Tuning a helical minibinder against a PE domain-containing protein

A lone tyrosine was the only aromatic residue in a helical site otherwise made of aliphatic, polar and charged side chains. That site lay on the target, a PE domain-containing protein from Microbacterium.

The target sequence, possibly a single domain: MSLVLPQDIAPIPGDAAGIRSRADRFTRTADAILDAVEALRTSIAQTRNHTSEALDVLAENADSVSEQLSTLESRYRVAGSALGEFGDTLENAQAEARSLVDQSAQATPNLAY

The 63-residue starting minibinder: MSDSAFTPETLRALAKVLAEHAESVDDPDERRKLRKFARIFQRAADEGPLDALLAGLENFDDD

All structures here were predicted, and every change in binding came from a computer's assessment of those structures, with nothing measured.

Design 1. K33M replaced a lysine on the binder's second helix that formed a salt bridge with the target's Asp35. The result was a far poorer predicted binder than the start. It could not be placed reliably on the target, perhaps because neutral methionine gave up that charge pairing.

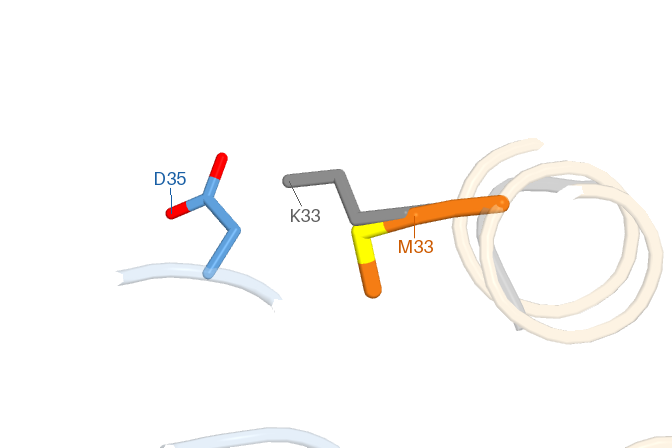
K33M beside target Asp35, with the old side chain in gray, the new one in orange and the target in blue. In every panel, a dashed line is a polar contact in that particular model; the discussion ignores those that don't recur across predictions.

Design 2. S4D changed a loop serine that grazed target Gln68, and F37I a second-helix ring lying against target Asp35, Ala36 and Ala39. Together they made a far poorer predicted binder. The aspartate found no lasting partner, and the isoleucine kept only Ala36. Lost coverage was a plausible cause, though neither substitution was tried alone.

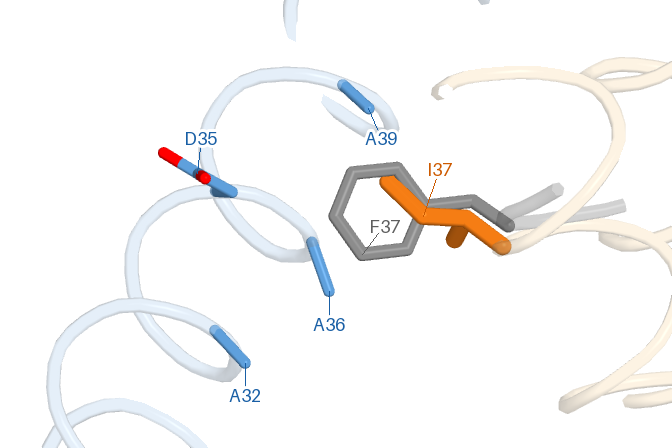
F37I with target Ala32, Asp35, Ala36 and Ala39.

Design 3. V17M altered a first-helix valine touching target Ser43, Ile44 and Thr47, while F37N replaced the same ring as before. This was also a far poorer predicted binder, with no dependable position on the target. A small polar amide probably suited the alanine patch badly, but the longer methionine may have contributed.

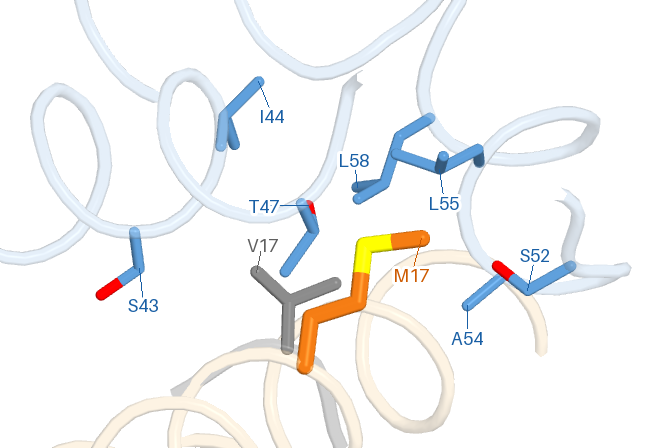
V17M, laid onto the earlier design's pose, near target Ser43, Ile44, Thr47 and Leu58.

Design 4. S4T revisited the serine near target Gln68, and E58I replaced a third-helix glutamate that touched target Thr29 and hydrogen-bonded to the site's tyrosine, Tyr76. A far poorer predicted binder emerged, its placement uncertain. Isoleucine's side chain could not make that hydrogen bond, which offered one possible explanation.

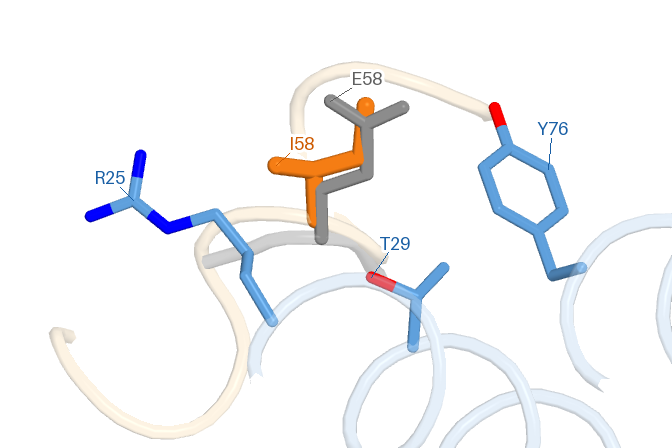
E58I with target Arg25, Thr29 and Tyr76.

Design 5. F41V shrank a second-helix residue resting on target Leu40. That alone gave a far poorer predicted binder. No trustworthy arrangement of the complex was found, but valine was presumably too short to fill the ring's hydrophobic space.

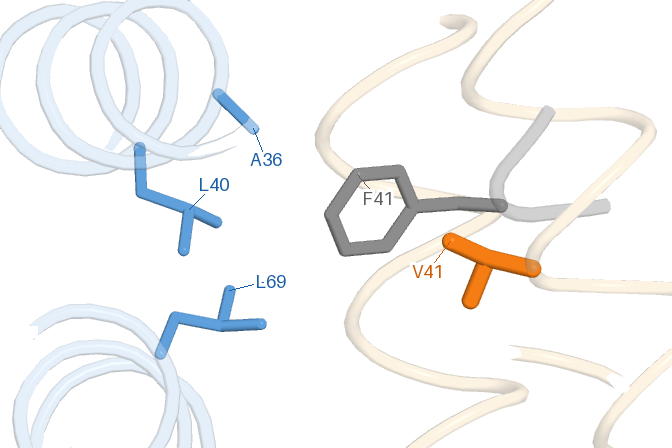
F41V with target Ala36, Leu40 and Leu69.

Design 6. L50F enlarged a third-helix leucine that only brushed target Leu72. It was about as good a predicted binder as the start, which remained the working design. The ring settled against Leu72 while binder Leu57 lost touch with target Ala32, so gain and loss may have cancelled.

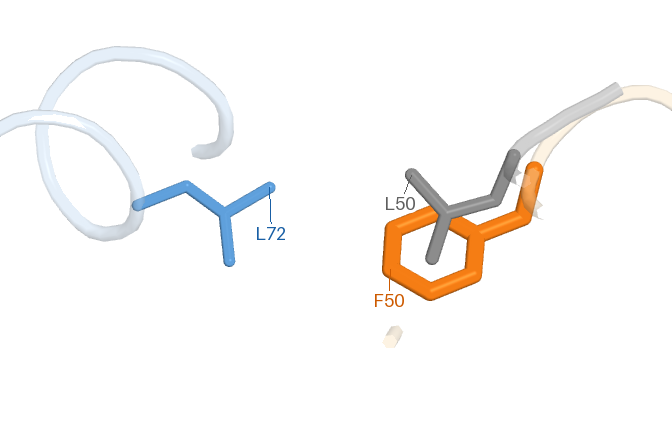
L50F beside target Leu72.

Design 7. L57F enlarged another third-helix leucine, this one against target Ala32 and Ile33. The design was a better predicted binder. The ring kept those partners and reached target Ala36 and Leu69, probably filling the hydrophobic space between the target's helices more completely. Elsewhere, binder Asp61 gained a salt bridge to target Arg28. L57F entered the working design.

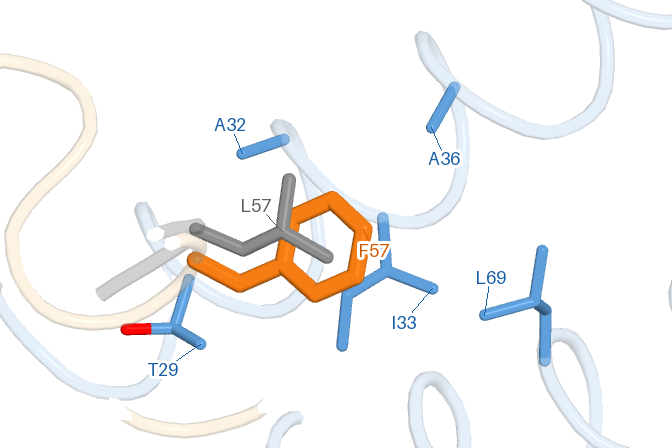
L57F among target Thr29, Ala32, Ile33, Ala36 and Leu69.

Design 8. M1V and S2D changed the binder's first two residues, neither of which had a steady hold on the target. The pair yielded a better predicted binder than the working design, and both were carried forward. The valine lay against target Gln68, Thr71 and Leu72, and the aspartate formed a backbone hydrogen bond with Gln68. Securing the loose end probably helped, though the credit could not be divided.

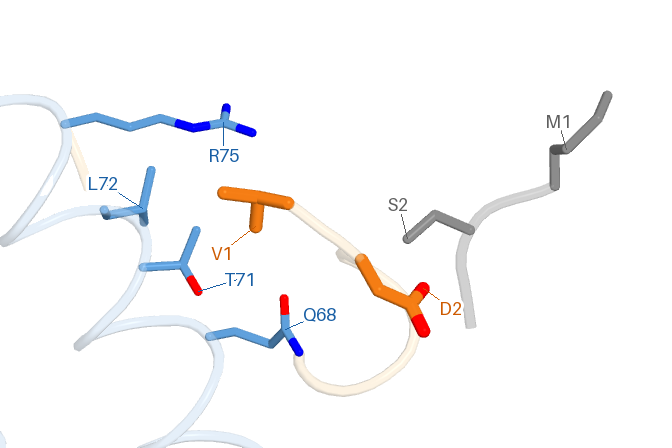
M1V and S2D, with the old binder laid onto the new pose, near target Gln68, Thr71, Leu72 and Arg75.

Design 9. D46S removed a second-helix charge that had no consistent target partner. This was neither a better nor a poorer predicted binder, and it was not kept. Serine made no lasting contact either, suggesting that the position lay outside the interface.

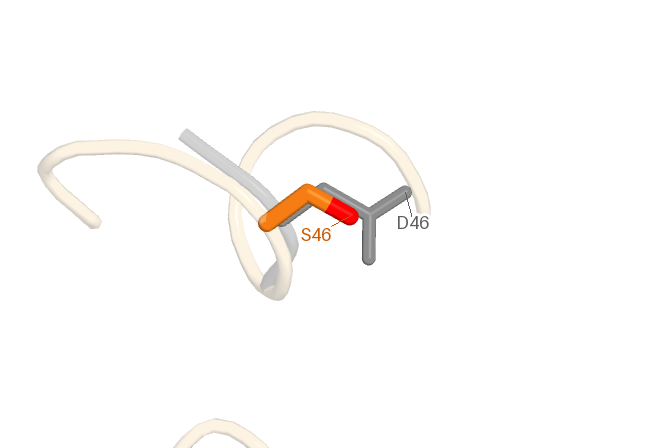
D46S, with no target residue near enough to draw.

Design 10. V1M restored methionine where valine touched target Gln68, Thr71 and Leu72, and E58Y replaced the glutamate bonded to target Tyr76. The combination was a poorer predicted binder. The methionine came loose, and the new tyrosine turned to target Arg22, Arg25 and Phe26. Either lost attachment could have outweighed those new contacts.

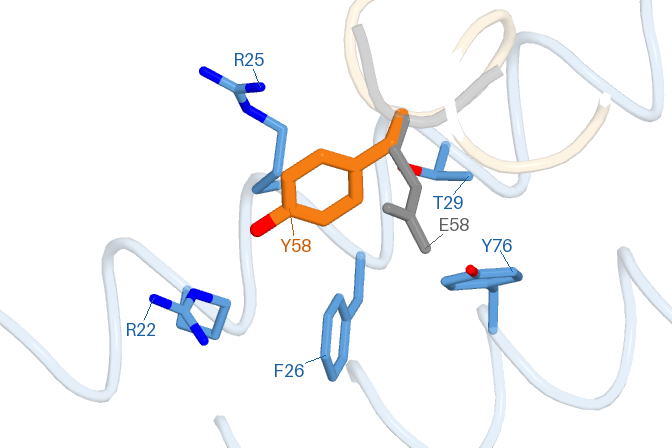
E58Y with target Arg22, Arg25, Phe26, Thr29 and Tyr76.

Design 11. E58N exchanged that same partner of target Tyr76 for a shorter, neutral residue. Again the design was a poorer predicted binder. Asparagine hydrogen-bonded to target Thr29 instead, suggesting that glutamate's reach or charge mattered more than polarity alone.

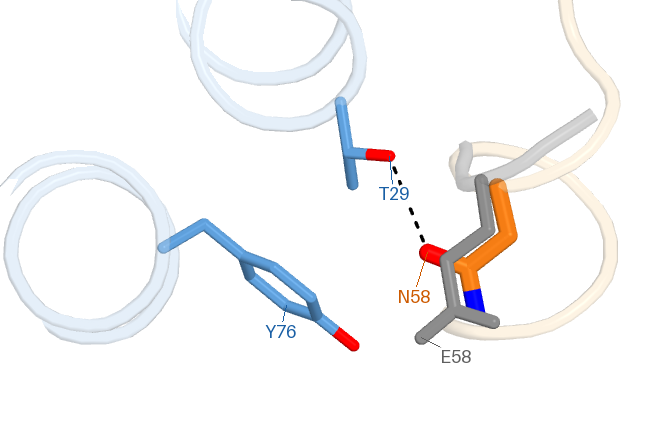
E58N with target Thr29 and Tyr76.

Design 12. E58R reversed the charge of the glutamate facing target Tyr76. This too produced a poorer predicted binder. The arginine lay against target Arg25, where like charges probably repelled, and the bond to Tyr76 was gone. Binder Lys33 also lost its salt bridge.

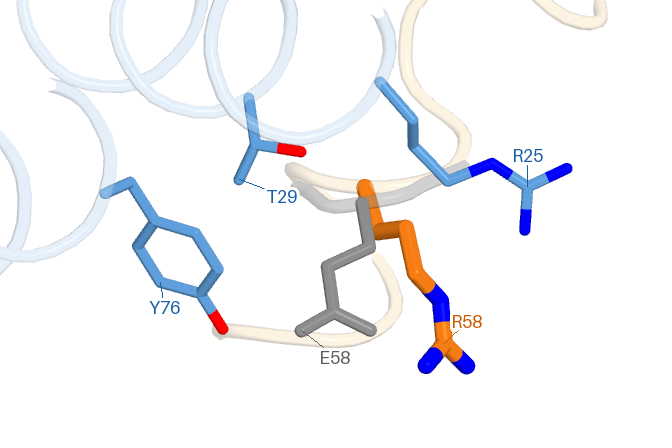
E58R with target Arg25, Thr29 and Tyr76.

Design 13. V1D put a charge in place of the valine beside target Gln68, Thr71 and Leu72, while L54F enlarged a third-helix leucine touching target Leu72 and Tyr76. A poorer predicted binder resulted. The aspartate held nothing steadily, and the ring retained only Leu72. Either loss of nonpolar contact might have been responsible.

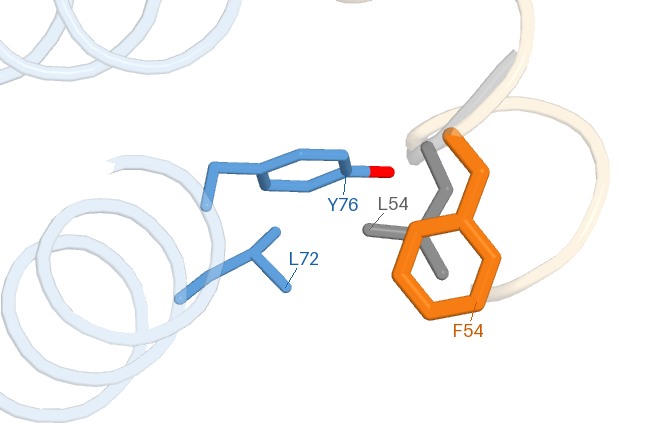
L54F with target Leu72 and Tyr76.

Design 14. L14I reshaped a first-helix leucine nestled among target Leu40, Leu58, Ala62 and Val65, and L34M replaced a second-helix leucine on target Ala39. As a predicted binder, it roughly matched the working design, which stayed unchanged. Isoleucine kept all those neighbors except Ala62, and methionine merely skimmed target Ser43. Similar size and hydrophobicity probably made both tolerable.

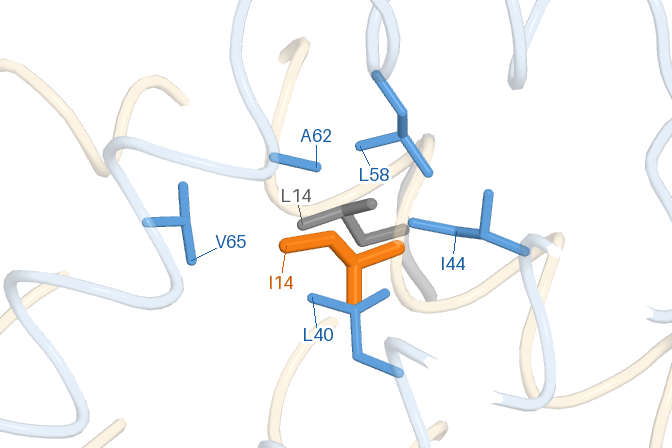
L14I among target Leu40, Ile44, Leu58, Ala62 and Val65.

Design 15. F6E replaced a loop ring lying on target Val65, Gln68 and Leu69, and L34S shortened the leucine on target Ala39. This was a far poorer predicted binder. Glutamate retained only Gln68, serine had no stable partner, and the binder's first two residues lost much of their hold. Polar side chains likely served these nonpolar surfaces badly, though their separate effects were unknown.

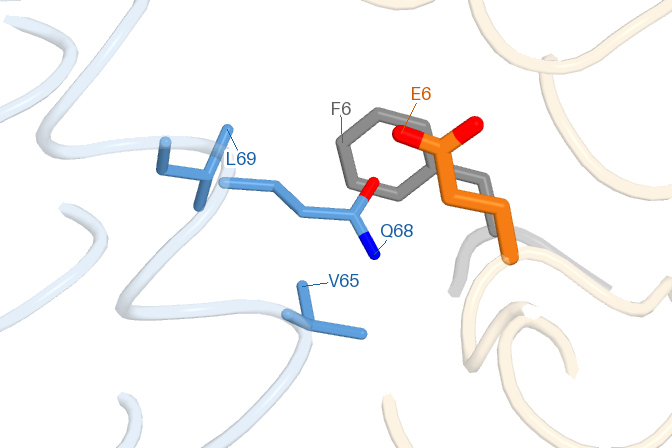
F6E with target Val65, Gln68 and Leu69.

Design 16. L14W put tryptophan in place of the leucine among target Leu40, Leu58, Ala62 and Val65. The outcome was a far poorer predicted binder. The ring reached target Ile44 but lost Val65, as did binder Phe6. Its bulk may have disturbed the fit, although the contacts alone did not explain so large a drop.

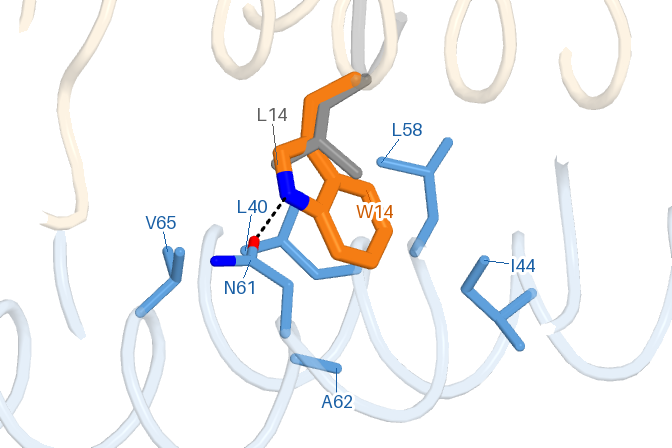
L14W among target Leu40, Ile44, Leu58, Asn61, Ala62 and Val65.

The best predicted binder overall was design 8, which carried M1V, S2D and L57F and had a confidently modelled interface.

Its sequence: VDDSAFTPETLRALAKVLAEHAESVDDPDERRKLRKFARIFQRAADEGPLDALLAGFENFDDD

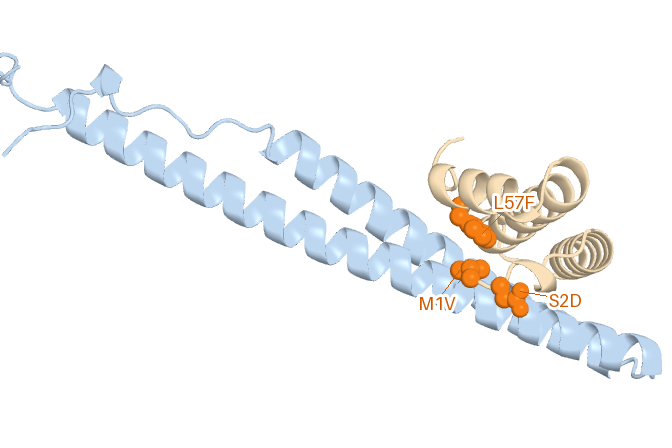
The whole final complex, with the target in pale blue, the binder in pale orange and the side chains that differ from the start as orange spheres.

So what did this target want from a binder? The predictions favored a fitted hydrophobic face, with binder Phe37 over target Ala36 and Ala39, binder Phe41 on target Leu40, binder Phe6 against target Val65 and Leu69, and binder Phe57 spanning target Ile33 and Leu69. Single substitutions supported the rings at 41 and 57, while the evidence for 6 and 37 came from pairs. Medium aliphatic residues suited binder positions 14, 34 and apparently 54, and valine followed by aspartate suited the start of the chain.

Around that face, the predictions favored specific polar partners: binder Lys33 for target Asp35, and binder Glu58 for target Tyr76. They argued against shrinking the binder's interface rings, making its hydrophobic contacts polar, putting tryptophan at position 14, or bringing a positive charge up against the target's Arg25.